# A nanobody on the N-terminal face of TusA

This nanobody covers a surface near the N terminus of the sulfurtransferase TusA from Pseudomonadota, made up of a short strand, a helical stretch and the adjoining loops. All structures and outcomes here come from computational prediction, and real binding may differ.

Target sequence: MTDSSQIMLNPALLSDDAFCQDWGLFRSGEHNNLNINAQIEHYVDGKGLACPMPLLKLKMALKKTALGHAVYVTATDPNSKRDIAAFCQHAGYTLVQHTSITPSENTTDTIFHSIITKNC

Starting nanobody: QVQLQESGGGLVQAGGSLRLSCAASGSDFIAVLMGWYRQAPGKQRELLASITRSGRANYADSVKDRFTISRDNAKNTVYLQINSLKPEDTAVYYCNSLVRLSSVYLESYWGQGTQVTVSS

Modelled complex:
Amino acid sequence: MTDSSQIMLNPALLSDDAFCQDWGLFRSGEHNNLNINAQIEHYVDGKGLACPMPLLKLKMALKKTALGHAVYVTATDPNSKRDIAAFCQHAGYTLVQHTSITPSENTTDTIFHSIITKNC
Amino acid sequence: QVQLQESGGGLVQAGGSLRLSCAASGSDFIAVLMGWYRQAPGKQRELLASITRSGRANYADSVKDRFTISRDNAKNTVYLQINSLKPEDTAVYYCNSLVRLSSVYLESYWGQGTQVTVSS
């Protein structure tokens, strides 16, 4: 049995349908020892955008994000997953990533979920 | 603390229809997102459809012409109308909901599932 941590959210995000659908996919997946001890303050919908646009939007959101709060980013470009991970490693930000797959008739749409905590 | 109960499954001939229901119950909660998944023997569980509290629906490509999701917010109930059923639709159908338990906390809950069996 995995103890689920309560993840605090900026209430304004609950009215964003894209956030709700992406977050629902993230939360429906299997997460071992998910430890996000930070409020999700901003959401970046990077689905359908090519590298480097999701990373650039993440950087802009992080400028507005309070110390100790987090940004949630979704993307579909595998290069963006790698770019976000490299950025967080260099900057010293805590990163949690999860990959979800949405079925389609002829393709599988993969969504990369990233939660970045501005902890420095 | 929130319970989801599916109903409406059963045995049906190919070409037939079923309407699945899922009711969420508990105290002091809001179902922000409700959705339907299925899992056939030997396959991964797949998202079929989801619907936000505002009524925005999302569908997997494989079912978008045959399945319709709807919800009744007053009853905390989500429905899946499944038409033109094929033997490959045979699976256990699961309800999931992303649920708000307080002003800032969301949790994901699963139902126990209802079997749909489509005979040729």

Numbering is sequential along each chain and follows no antibody scheme. Mutations are always in the binder, and each trial builds on, and is compared with, the best design so far.

## CDR2 and target D17

Trial 1 is T52K+R56V. Both original residues engage target D17 and Q21, with T52 hydrogen bonding to D17 and R56 forming a salt bridge to it. Under these mutations, predicted affinity goes down. No reliable pose emerges, but losing two polar partners of the aspartate is a plausible cause.

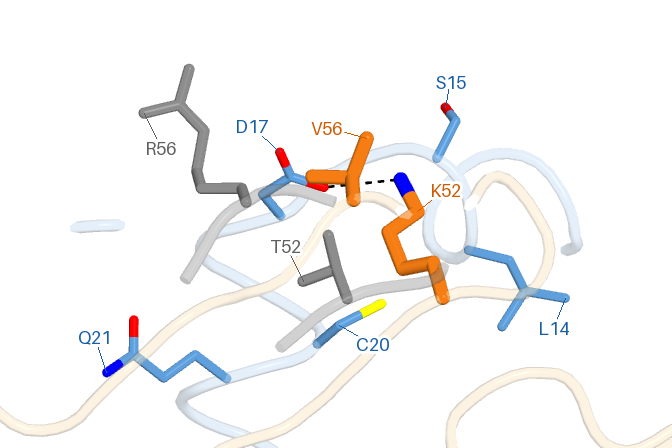
T52K+R56V near target D17 and Q21, with old side chains gray, new ones orange and target residues blue. Dashes in these pictures mark polar contacts in a single prediction; the text follows the consensus of the predictions, so the two can differ.

Trial 2, T52S+S54R+S103P, changes two hydrogen bond donors to target D17 and a CDR3 serine that grazes target P11 and L14. The predicted call is reduced binding. The docking is uncertain, though arginine may be too long to take over serine's hydrogen bond.

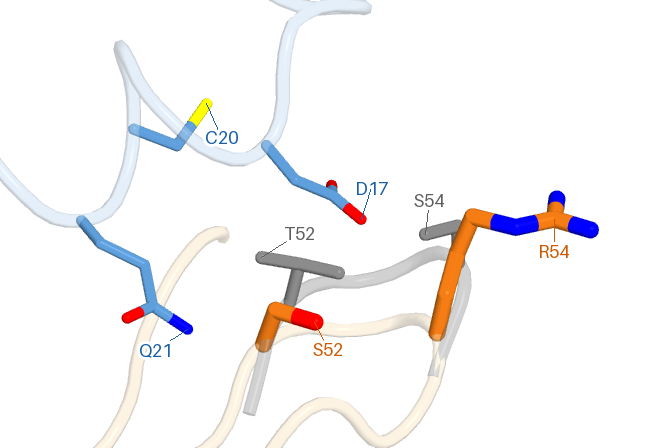
T52S+S54R beside target D17, C20 and Q21.

## CDR3 and CDR1 across the helix and strand

Trial 3 is N96D+L98V. N96 only brushes target S28, while L98 rests on target W23 and R27. This binder is predicted to underperform the starting design. Its placement is unclear, but the shorter valine may fall short of the tryptophan.

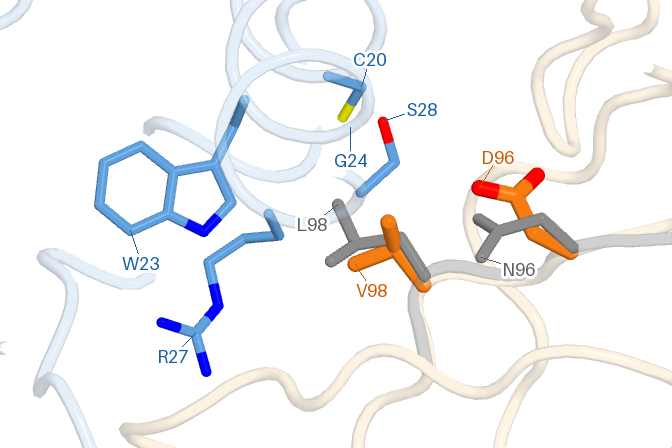
L98V+N96D laid onto the earlier pose, near target W23, R27 and S28.

Trial 4 is V32I+Y105T+E107Y. V32 touches target C20, Y105 lies along target Q6, I7 and M8, and E107 pairs with target R27. Adding these mutations should make binding weaker. The model cannot place the variant with confidence; the missing ring or the missing charge could be responsible.

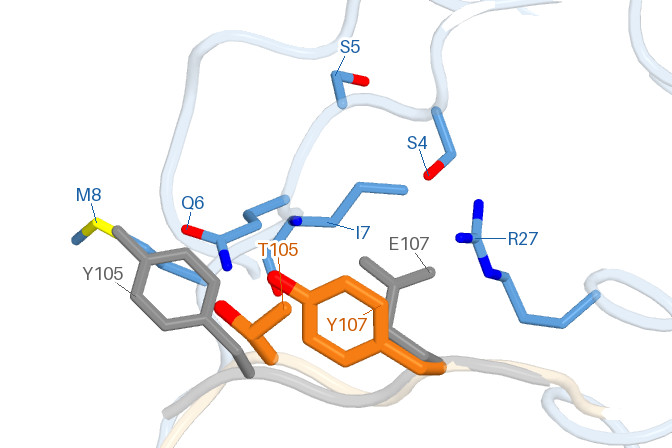
Y105T+E107Y laid onto the earlier pose, by target Q6, I7, M8 and R27.

Trial 5 is N96F+V104M+L106Y. N96 sits at the margin, V104 touches target M8 and makes a backbone hydrogen bond with target L9, and L106 meets target L9 and L14. Modelled affinity falls. All three replacements are larger, so crowding is possible, though there is no dependable pose to check.

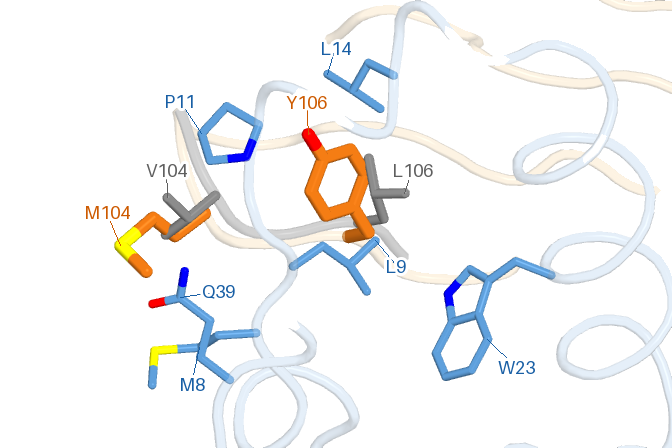
L106Y+V104M near target M8, L9, L14 and W23.

Trial 6, V32S+S103T+S108T, alters the contacts of V32 with target C20 and S108 with target R27, plus the peripheral S103. The prediction is for reduced binding. With the pose unresolved, contacts cannot explain why such modest changes hurt.

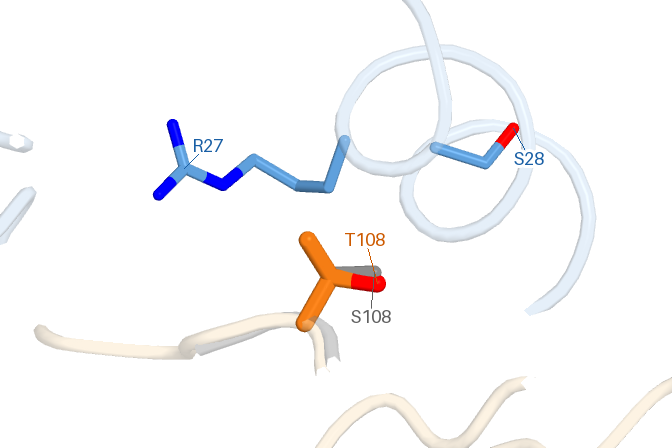
S108T laid onto the earlier pose, beside target R27 and S28.

Trial 7 is V32A+N96L+Y105F, at residues that respectively touch target C20, skim S28 and cover the strand. The variant is expected to bind less well than the best design so far. No convincing complex forms, so the cause stays open.

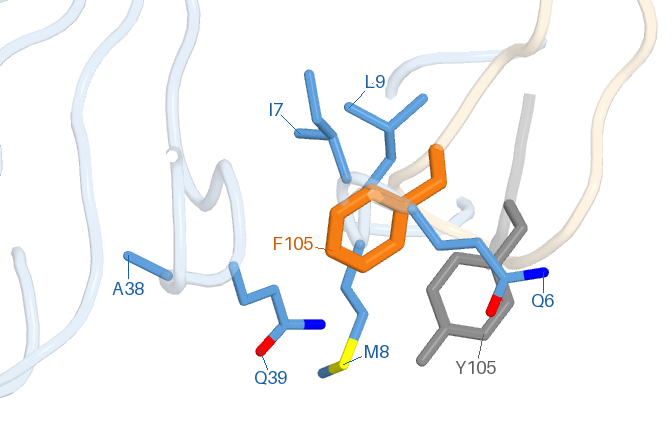
Y105F laid onto the earlier pose, along target Q6 through L9.

Trial 8, L98R+L106S, replaces the leucines lying against target W23 and R27 and against target L9 and L14. These changes should weaken binding. The pose is again doubtful, but both swaps put polar groups on largely hydrophobic surface, and R98 could also be repelled by target R27.

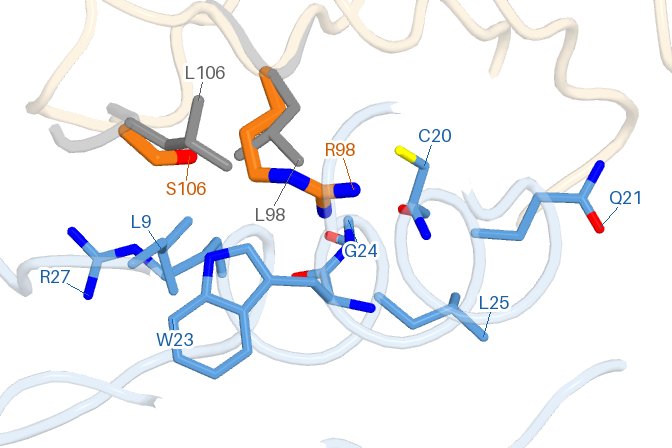
L98R+L106S laid onto the earlier pose, near target L9, W23 and R27.

## Around target Q21, L14 and W23

Trial 9 is N58L+R100L. N58 hardly reaches target Q21, and R100 leans on target L14. Predicted affinity goes up sharply, and both mutations are carried forward.

L58 now sits against Q21, L100 keeps the L14 contact, and binder S50 gains a hydrogen bond to Q21. Leucine probably suits the hydrophobic L14 better than a charged arginine does, although the two mutations cannot be credited separately. CDR3 also shifts: V104 loses its backbone bond to target L9, Y105 leaves target I7, and E107 now engages target Q6.

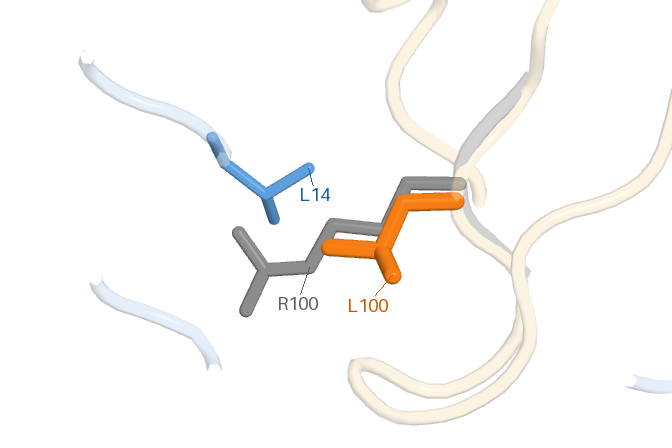
R100L next to target L14.

Trial 10 is R56K+Y105L+L106Y. R56 contacts target D17 and Q21, Y105 touches target Q6, and L106 nestles among target L9, L14 and W23. The computed verdict is reduced binding. Each replacement keeps the same partners, so the contacts do not explain the loss. L106Y was also in trial 5, hinting that tyrosine fits this site less well than leucine.

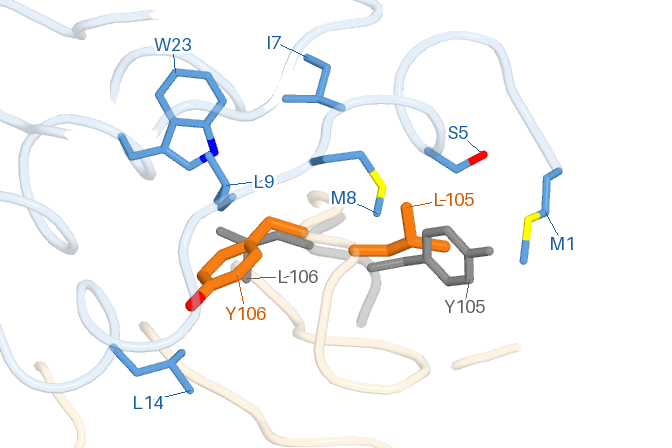
L106Y+Y105L near target I7, L9, L14 and W23.

Trial 11 is L58S+V104W+Y105L. L58 rests on target Q21, V104 grazes target I7 and M8, and Y105 meets target Q6. This binder is predicted to fall far below the best design so far. It has no trustworthy pose; serine may give up the packing on Q21, or tryptophan may crowd the strand.

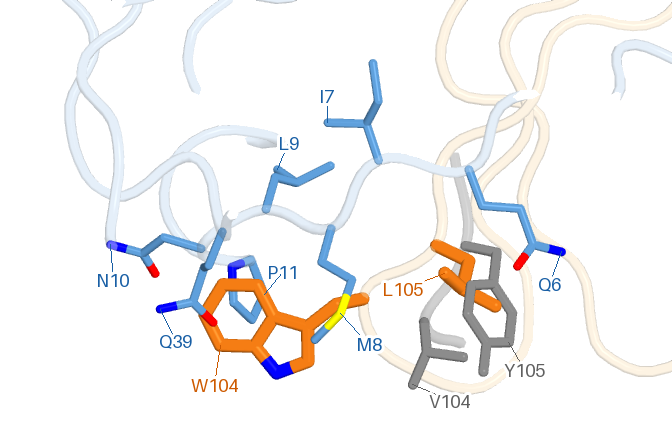
V104W+Y105L along target Q6 through P11.

Trial 12, R56K+L98W+Y105N, changes R56 at target D17 and Q21, L98 at target W23, G24 and R27, and Y105 at target Q6. Binding should become much weaker. The model finds no settled arrangement. Variants with valine, arginine and now tryptophan at 98 have all lost ground, which suggests a leucine-sized site, though other mutations always came along.

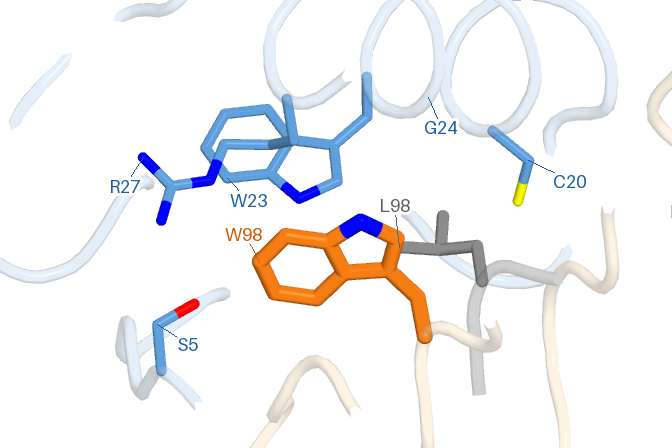
L98W beside target W23, G24 and R27.

## The target's N terminus and neighboring helices

Trial 13 is V104N+E107Q. V104 has little contact with the strand, and E107 hydrogen bonds to target Q6. Predicted affinity holds steady, and neither mutation is kept. N104 restores the backbone bond to target L9, Q107 touches target S5 and Q6, and L106 reaches target I7. Binder L98 and S108 both leave target R27, however, so gains and losses may cancel.

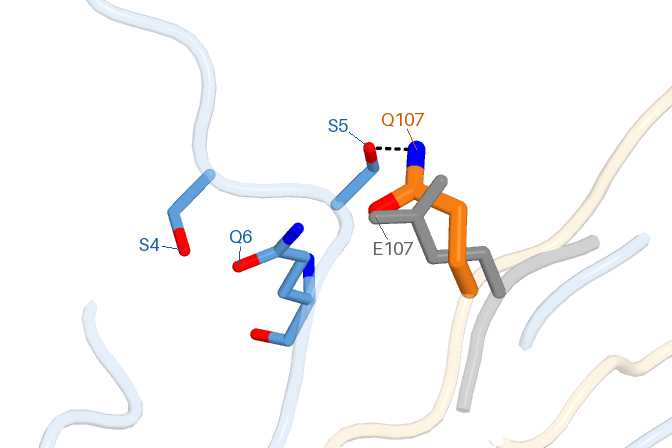
E107Q near target S4, S5 and Q6.

Trial 14 is V32E+A57Y. V32 touches target L14 and C20, while A57 scarcely meets target Q21. The predicted call is no real change, so the best design so far stands. E32 keeps only L14 and Y57 stays peripheral, while V104 regains its bond to target L9 and Y105 returns to target I7. Position 32 seems exposed enough to tolerate a charge.

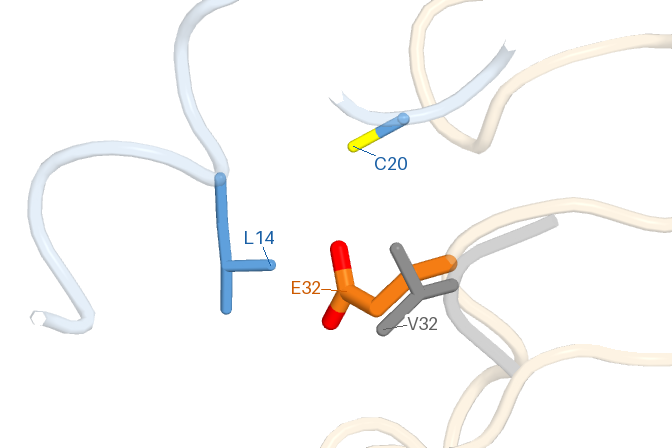
V32E beside target L14 and C20.

Trial 15 is V32P+V104N+Y105I, replacing V32 at target L14 and C20, the loosely engaged V104, and Y105 at target Q6. This binder is predicted to outbind the best design so far and takes its place.

P32 stays on L14 while binder L33 picks up C20. N104 makes the backbone bond to target L9 and touches target P11, and I105 keeps Q6. Proline may stiffen CDR1, and β-branched isoleucine favors an extended backbone, but neither is tested alone. The L9 bond is probably not the whole story, since it also appeared in trials 13 and 14.

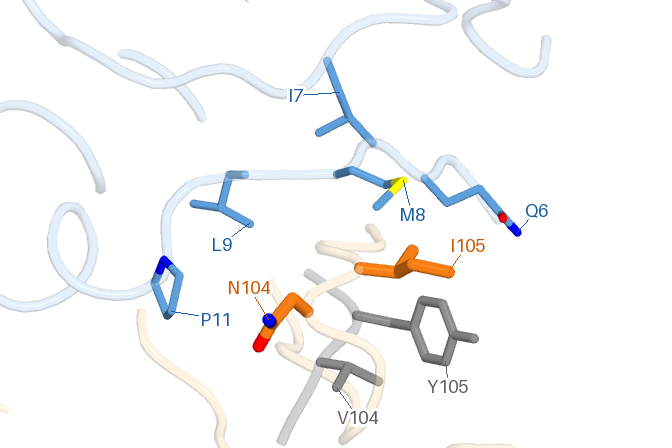
V104N+Y105I along target Q6 through L9 and P11.

Trial 16, P32I+I105R, changes P32 at target L14 and I105 at target Q6. The pair should make binding weaker, and it is dropped. I32 reaches both L14 and C20, but R105 only skims the strand. Binder L33 loses target C20, L98 loses G24 and N104 loses P11, suggesting that the loops sit less snugly.

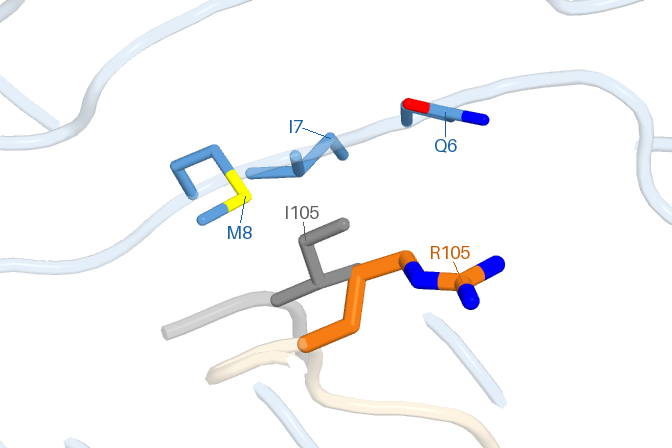
I105R near target Q6, I7 and M8.

Trial 17 is E107Q+S108R. E107 hydrogen bonds to target Q6, and S108 lies loosely near target D3, S4, S5 and R27. Under these mutations, modelled affinity goes up, and both are kept.

Q107 retains Q6 and adds a hydrogen bond to the backbone of D3. R108 lies against target D3, G24 and R27 and hydrogen bonds to the backbone of target W23 and G24, as suits a long side chain rich in donors. Binder N104 also bonds to target Q39, and binder W110 to the backbone of target M1. E107Q was part of a neutral pair in trial 13, so S108R may contribute more, but it is never isolated.

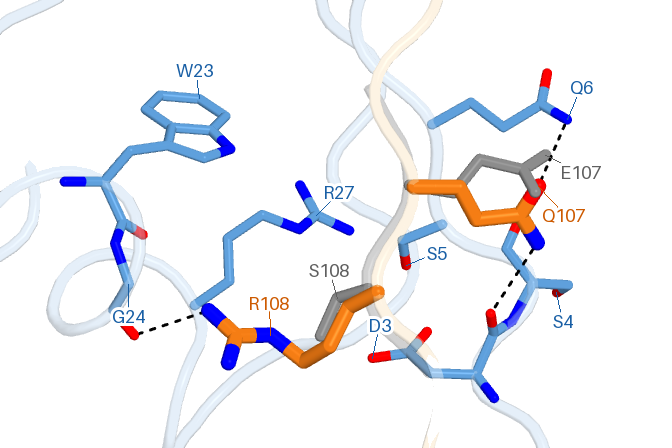
S108R+E107Q near target D3, Q6, W23, G24 and R27.

## The whole interface

The best design overall carries V32P+N58L+R100L+V104N+Y105I+E107Q+S108R. It has a confidently modelled interface and is predicted to bind far better than the start.

Final nanobody: QVQLQESGGGLVQAGGSLRLSCAASGSDFIAPLMGWYRQAPGKQRELLASITRSGRALYADSVKDRFTISRDNAKNTVYLQINSLKPEDTAVYYCNSLVLLSSNILQRYWGQGTQVTVSS

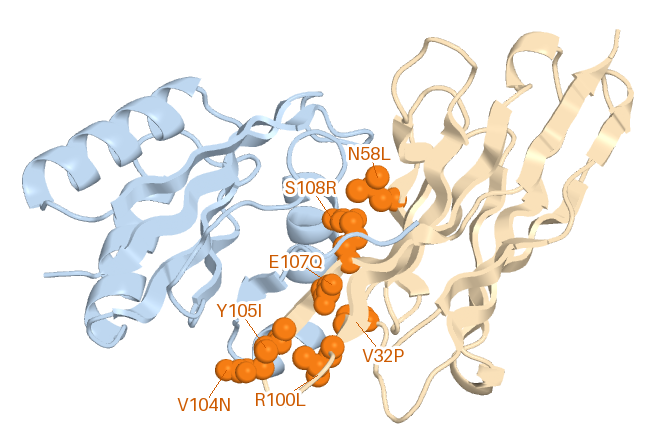
The final complex, with the target pale blue, the binder pale orange and side chains that differ from the start as orange spheres.

The predictions favor leucines at binder positions 98, 100 and 106 over the target's hydrophobic patch of L9, L14 and W23. In CDR2, they favor keeping T52, S54 and R56 around target D17, with S50 and L58 at target Q21. Along the target's N-terminal segment, the preferred combination is N104, I105 and Q107, with R108 reaching across to the helix backbone and P32 at the edge of the patch.

They disfavor variants that strip the polar partners of target D17, put polar or aromatic side chains at binder 98 or 106, or place tryptophan at 104 or arginine at 105. Every mutation was tried in combination, so these preferences are firmer for the groups than for any single residue.